The target is peroxisomal coenzyme A diphosphatase NUDT7-like isoform X1, from Hyperolius riggenbachi.

Target sequence: MSVMTTAGAQAEDQQSLRKKLKTLMSRYNVGSRFANIPLQKASILLPVVIKEGRLHTILTVRSMKLSVMPGQVCFPGGRQDPGDQDYVETALRESREEIGLCPNQVEVIGNFVPCISMPPAVYVVTPVVGIVEDTFQPTSNPKEVTDVLCIPLEFFLSRDHCTVVVCMSEQ

Starting minibinder: MLRVIEISADSTAEPQDDGTTLIRANATFVIEDVDTGERYVQESELVFIRDGDDAILINQRASRVYRR

Structure prediction before any mutation:
């Protein structure tokens, strides 16, 4: 019996991982259960990218010119606008604006219990989980975002990893 | 321009009744202004649910930022 190569296993893993992520998400998805809390609304996208059989996420570094949390590392997202239909649309609109992620490049698989942001204003923040196409190439909007990071989830799930992230635009 | 130059993390694991594991990762980002060389450190908590080899990120908690 021959031993399968790592490359073959990784190709099969992508479709299997997408299905497993949807199944796991279905156990924790709260849907619109908390949509009627009488506070101002915001959403973030928790993106998952499957690259070569491994899970990654995408984070941004906020512009120093922003009034709220300048220079901080955060997920794409922002406040609900009057034209947004729901918290999912907020997450997708902000992701498009900040990193160029088109809605057709992401499959939303659910959302978790919202959290409450702290002053100066209190917001209900809904974390929307989406599987992002592995062909997506982030395009940062320099008015809002100064850096975009794609980080393996394994990094956060294990101890003592250090990574130097280099911007590709330095070619 | 700000750029993340280093990331580190520690995590703790909390088994759940349904067989999944709650993972809380304390992430540290070192951010450098490439024009001035000044560095900032951000500490954030990321929360995951793990089931076997699979995990999903479910939350991000409070950040602390300080100059280094």
């Amino acid at each position: 019996m021959s031993v399968m190569t790592t490359a073959g296993a990784q190709a099969e893993d992508q479709q299997s991982l997408r299905k497993k992520l949807k199944t796991l998400m279905s156990r924790y998805n709260v849907g619109s259960r908390f949509a009627n809390i009488p506070l101002q609304k915001a959403s973030i996208l928790l993106p998952v990218v499957i690259k070569e059989g491994r899970l990654h996420t995408i984070l941004t570094v906020r512009s120093m010119k922003l009034s709220v949390m300048p220079g901080q590392v955060c997920f794409p997202g922002g406040r609900q606008d009057p034209g947004d239909q729901d918290y999912v649309e907020t997450a997708l609109r902000e992701s498009r604006e900040e990193i160029g992620l088109c809605p057709n490049q992401v499959e939303v698989i659910g959302n978790f219990v919202p959290c409450i942001s702290m002053p100066p204003a209190v917001y209900v923040v809904t974390p929307v989980v989406g599987i992002v196409e592995d062909t997506f190439q982030p395009t940062s909007n320099p008015k809002e975002v100064t850096d975009v990071l794609c980080i393996p989830l394994e990094f956060f799930l294990s101890r003592d990893h250090c990574t130097v992230v280099v911007c590709m635009s330095e070619q | 321009m700000l750029r993340v130059i280093e990331i580190s993390a520690d995590s703790t694991a909390e088994p759940q009744d349904d067989g999944t594991t709650l993972i809380r990762a304390n992430a540290t980002f070192v951010i450098e202004d490439v024009d001035t060389g000044e560095r900032y450190v951000q500490e954030s908590e990321l929360v995951f649910i793990r089931d076997g080899d699979d995990a999903i990120l479910i939350n991000q908690r409070a950040s602390r930022v300080y100059r280094r």

All structures, and every verdict on whether a swap helped, hurt or left binding alone, were computed rather than measured.

## Positions 9 and 29

The first mutant swapped A to K at position 9 and F to K at position 29, and its affinity was estimated to be far lower than the starting design's. Originally, the binder's A9 had rested on target F155, and its F29 on target L59 and V73. The mutant could not be placed reliably. Burying charges against these greasy residues was probably costly, though either swap could have been responsible.

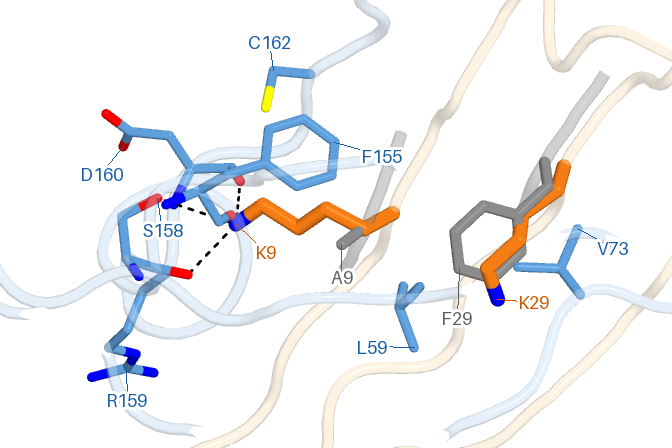
A to K at position 9 and F to K at position 29 near target L59, V73 and F155, with old side chains gray, new ones orange and target residues blue. Dashes in these pictures mark polar contacts in a single prediction; only those that persist from model to model count as bonds in the text.

## Position 20

Swapping T to A at position 20 brought essentially no change in predicted binding. The threonine had hydrogen-bonded to target Y28, whereas alanine only grazed that residue and neighboring R27. The bond appeared dispensable, but the swap was not kept.

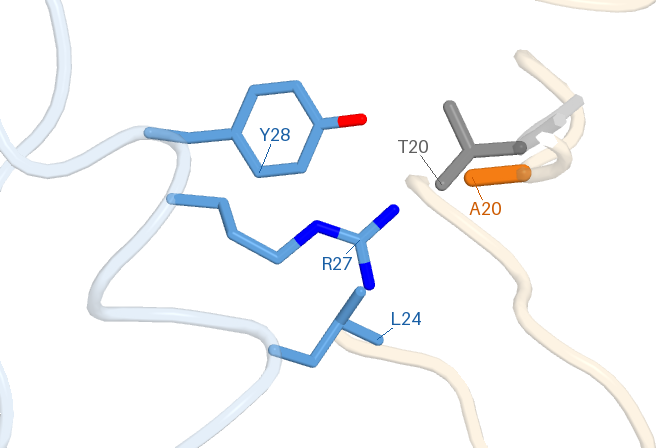
T to A at position 20, beside target R27 and Y28.

## Positions 4 and 29

With V to A at position 4 and F to L at position 29, the design was predicted to be a far weaker binder. Alanine preserved the backbone hydrogen bond to target D147 and the contact with target L149. Leucine still touched target V73 but no longer reached L59. Shrinking both side chains may have left this hydrophobic patch underfilled.

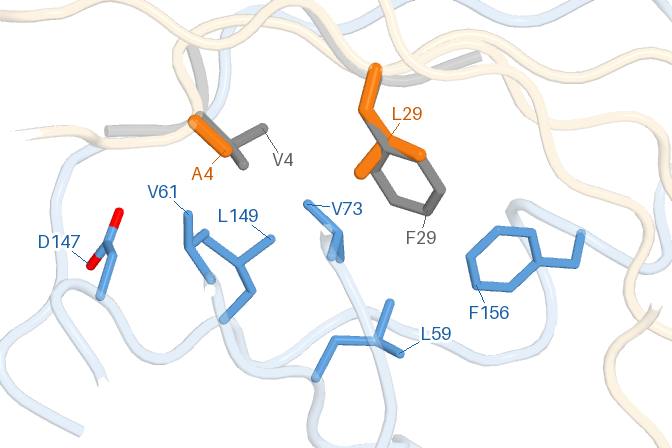
V to A at position 4 and F to L at position 29, with target L59, V73, D147 and L149.

## Position 10

Binding-wise, the mutant with D to A at position 10 was computed to be about unchanged. Aspartate had only brushed target D160, and alanine settled against target H161. Neither this contact nor the removal of a negative charge near another seemed to matter much.

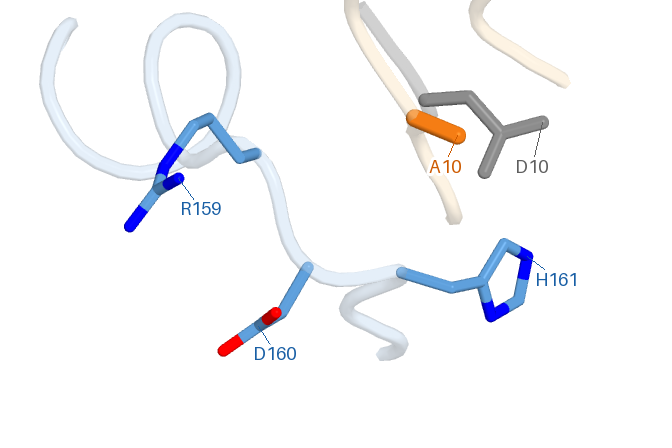
D to A at position 10, near target D160 and H161.

## Position 25

For A to S at position 25, estimated affinity was close to that of the best design so far, still the starting sequence. Serine stayed against target F156 and added a hydrogen bond to its backbone. That bond may only have repaid the cost of taking a hydroxyl out of water.

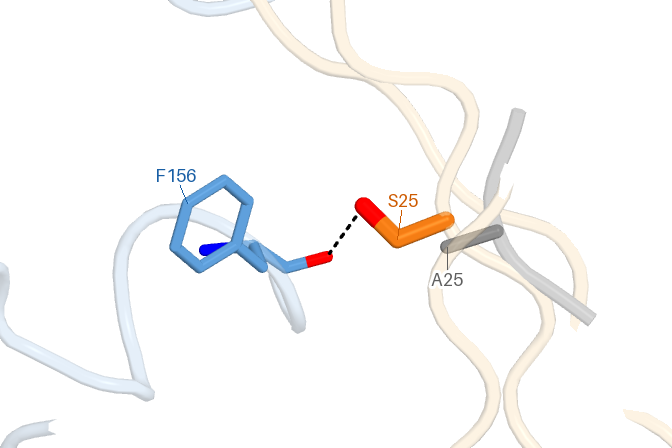
A to S at position 25, against target F156.

## Positions 27 and 56

The next mutant combined A to I at position 27 with I to L at position 56, and the predicted outcome was no real change. Position 27 remained on target F156. Leucine at 56 kept target L24, M25 and F112 and also reached L21, while the binder's S11 gained a hydrogen bond to the backbone of target F156. The added contacts brought no evident benefit.

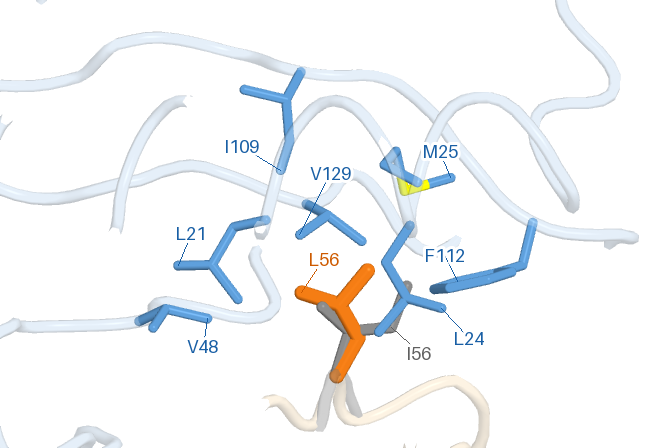
I to L at position 56, among target L21, L24, M25 and F112.

## Position 4

Swapping V to I at position 4 gave a binder modelled as about equally effective. The larger side chain reached target V61 and V73 while retaining the L149 contact and the backbone bond to D147. Elsewhere, the binder's A55 met target L157 but its I7 lost target I151, so gains and losses may have cancelled.

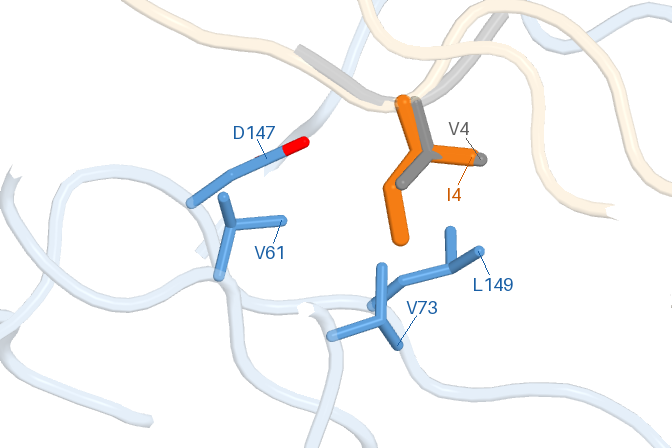
V to I at position 4, with target V61, V73, D147 and L149.

## Position 57

With L to F at position 57, predicted binding was roughly unchanged. Leucine had nestled against target L46 and F75, whereas phenylalanine only skimmed target L46 and F112. The binder's F48 and Q60 also lost some packing. New contacts, including a salt bridge from binder R50 to target E154, may have compensated.

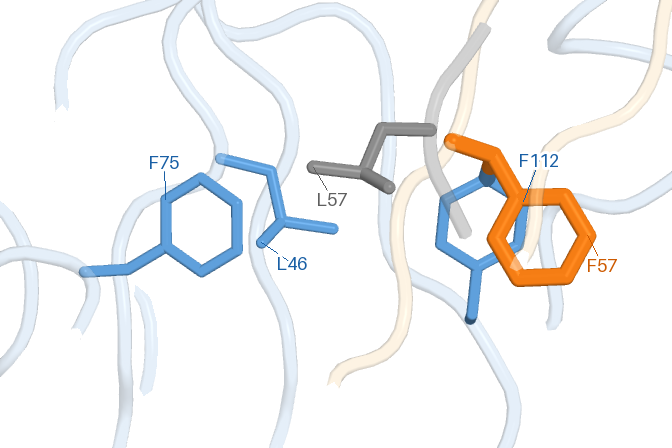
L to F at position 57, near target L46, F75 and F112.

## Position 42

The affinity of the mutant with Q to L at position 42 was estimated to be far below that of the best design so far. Glutamine had lain against target Q72 and V73 and hydrogen-bonded to the V73 backbone. Leucine, whose side chain cannot make that bond, kept only Q72, and the binder's I31 lost target V73 too. Binder Q60 picked up a bond to the same backbone, but this was apparently no substitute for the amide and its packing at position 42.

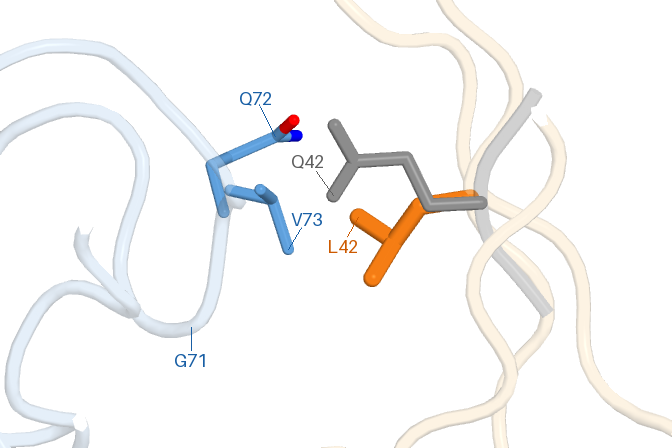
Q to L at position 42, beside target Q72 and V73.

## Positions 60 and 65

Two swaps came together, Q to L at position 60 and V to A at position 65, with little change in computed binding. Position 60 still leaned on target F75 and position 65 on target Q72, suggesting that neither contact demanded a particular side chain.

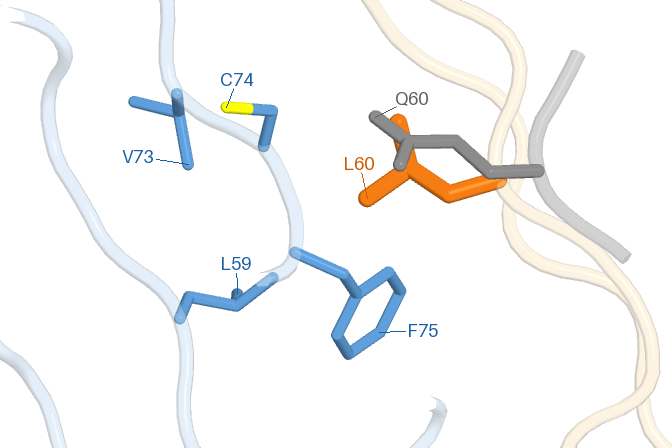
Q to L at position 60, near target V73, C74 and F75.

## Position 48

The mutant with F to L at position 48 was expected to bind about as well as the best design so far. Leucine reached the same target residues, L153, F156 and L157, so this hydrophobic patch did not seem to require an aromatic ring.

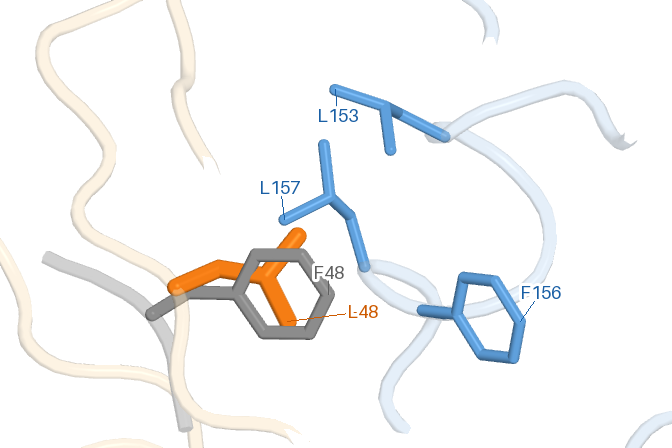
F to L at position 48, against target L153, F156 and L157.

## Positions 6 and 58

After E to Y at position 6 and I to W at position 58, modelled binding was much the same. Tyrosine made fuller contact with target T163 than glutamate had, and tryptophan took over isoleucine's place on target F112. There appeared to be room for bulk, but no reward for it.

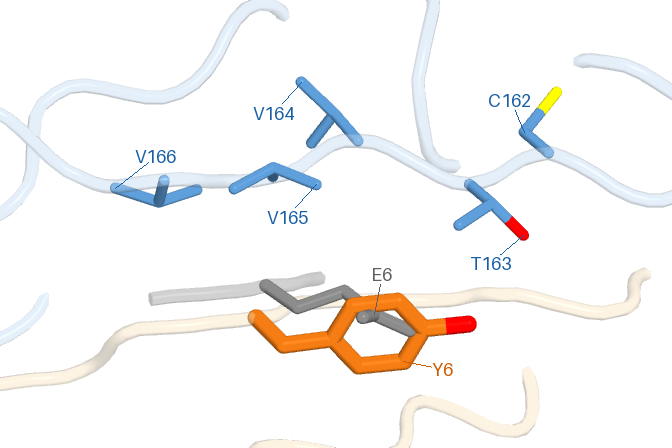
E to Y at position 6, alongside target T163, V164 and V165.

## Position 58

With I to V at position 58, estimated affinity stayed near that of the best design so far. Valine still touched target F112, as isoleucine and tryptophan had, which suggested that hydrophobic side chains of very different sizes could serve here.

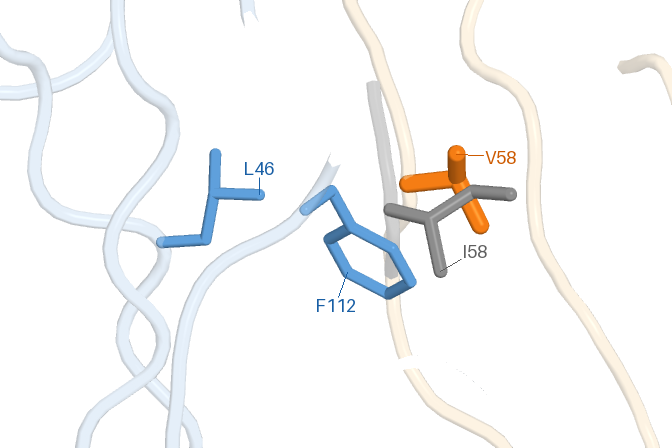
I to V at position 58, near target L46 and F112.

## Position 27

A swap of A to S at position 27 produced no appreciable change in predicted binding. Alanine had sat against target F156, while the more polar serine hardly met it. This contact probably contributed little, or was offset as binder S11 bonded to the backbone of target F156.

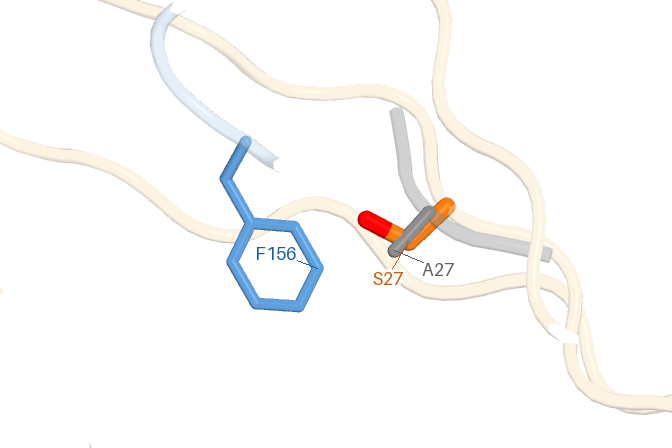
A to S at position 27, beside target F156.

## Positions 42 and 50

Combining Q to L at position 42 with R to F at position 50 gave a far weaker predicted binder. Glutamine had bonded to the backbone of target V73, and arginine had lain against target L157. No trustworthy arrangement emerged for the mutant. The swap at 42 had been very damaging alone and could explain the result, leaving the effect at 50 unknown.

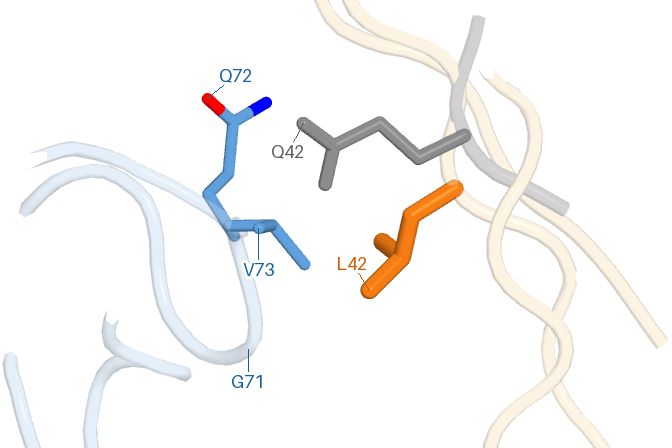
Q to L at position 42, with target G71, Q72 and V73.

## Positions 3 and 8

With R to Q at position 3 and S to P at position 8, computed binding was impaired. Both original residues had made only glancing contacts; glutamine now met target C167, and proline grazed target T163. However, binder L2 lost target V61 and its backbone bond to T146, and binder I7 lost target F155. Proline may have distorted the binder's first strand, though neither swap was tested alone.

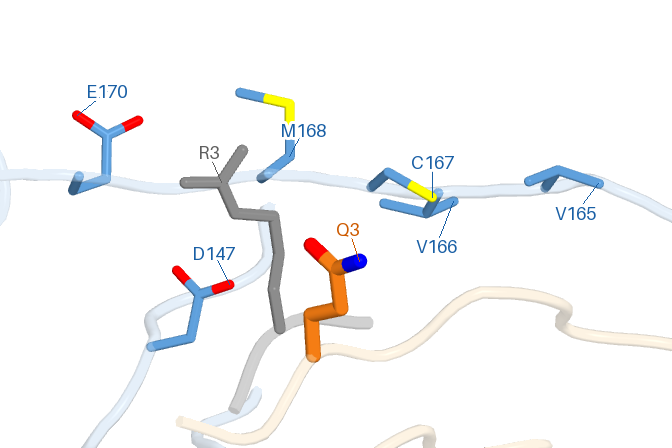
R to Q at position 3, near target D147, C167 and E170.

## Positions 54 and 59

The binder next received D to A at position 54 and N to I at position 59, and the predicted outcome was an improvement. Position 54 stayed against target K20, which gained a salt bridge to binder D53. Asparagine at 59 had brushed target L46 and C115, while isoleucine found no consistent partner. Removing one aspartate may have let its neighbor pair with the lysine, but the credit could not be divided. Both swaps were carried forward into the new best design so far.

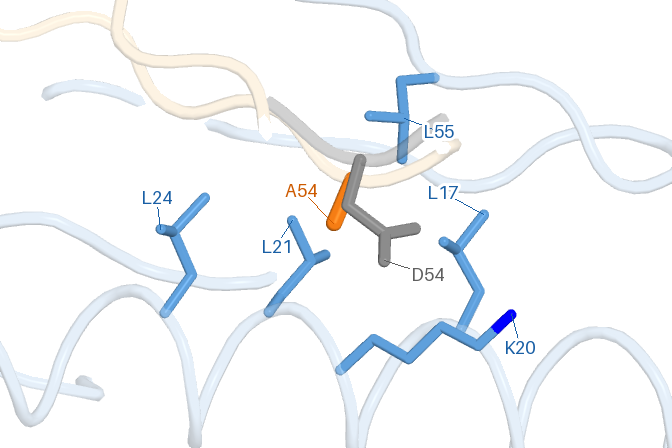
D to A at position 54, near target L17, K20 and L24.

## Positions 3 and 29

On that new background, R to S at position 3 with F to L at position 29 made a weaker predicted binder. Arginine had rested on target M168 in this design, whereas serine only skimmed target D147, and binder V4 lost its backbone bond to that aspartate. Leucine again kept target V73 but lost L59. Either loss could have mattered, and both swaps were dropped.

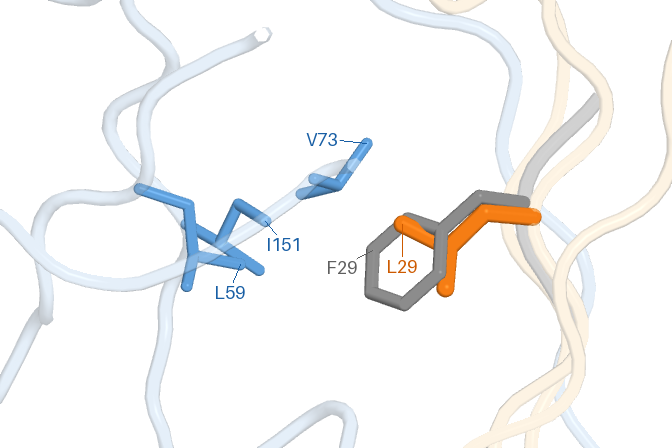
F to L at position 29, with target L59, V73 and I151.

## Position 57 again

Binding-wise, the mutant with L to P at position 57 was predicted to be improved, and the swap was kept. Proline retained leucine's contacts with target L46 and F75 and added V48, while binder I59 came to rest on target C115. Proline often disrupts strands, but here its compact, rigid ring may have seated the fourth strand more snugly than leucine or phenylalanine did.

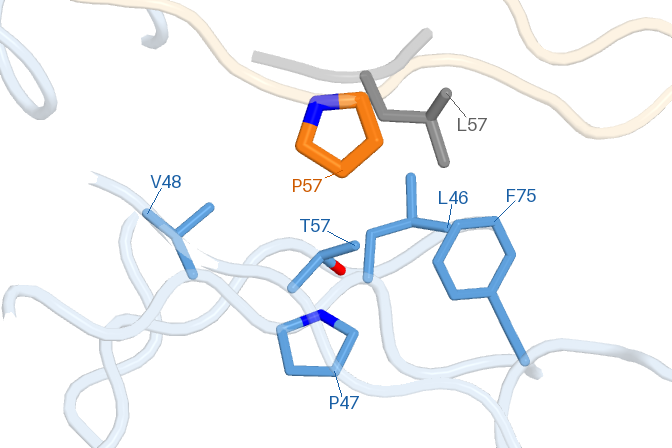
L to P at position 57, among target L46, V48 and F75.

## What this target wants

The best design overall carried D to A at position 54, L to P at position 57 and N to I at position 59, and was predicted to bind far better than the start.

Final sequence: MLRVIEISADSTAEPQDDGTTLIRANATFVIEDVDTGERYVQESELVFIRDGDAAIPIIQRASRVYRR

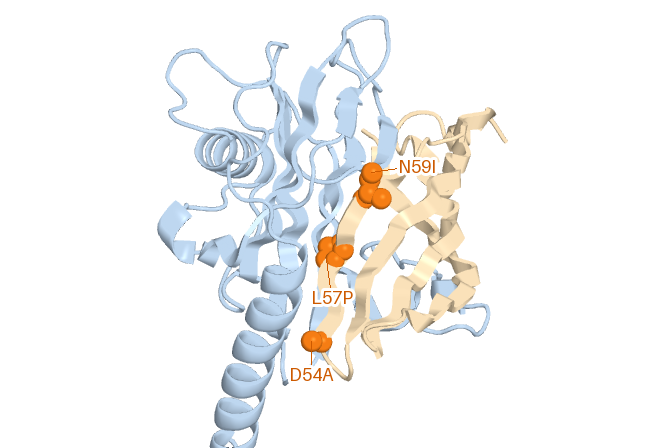
The whole final complex, with the target pale blue, the binder pale orange and the side chains that differ from the start as orange spheres.

The predictions favored a broad hydrophobic face, edged by backbone pairing between the binder's I5, I7 and A9 and the target's V166, V164 and C162. The clearest side chain preferences were glutamine at 42, bonded to the backbone of target V73, and proline at 57, against target L46, V48 and F75. Alanine at 54 and isoleucine at 59 were favored as a pair. Phenylalanine at 29, spanning target L59 and V73, also looked worth keeping: every mutant that replaced it fared worse, although each carried a second swap.

Binder positions 48, 56 and 58 accepted the other hydrophobic side chains tried, and extra contacts alone were no guarantee of better predicted binding. The predictions argued against leucine at 42 and, less certainly because the swaps came in pairs, against lysines at 9 and 29, smaller side chains at 4 and 29, and replacing R3 or putting proline at 8 in the binder's first strand.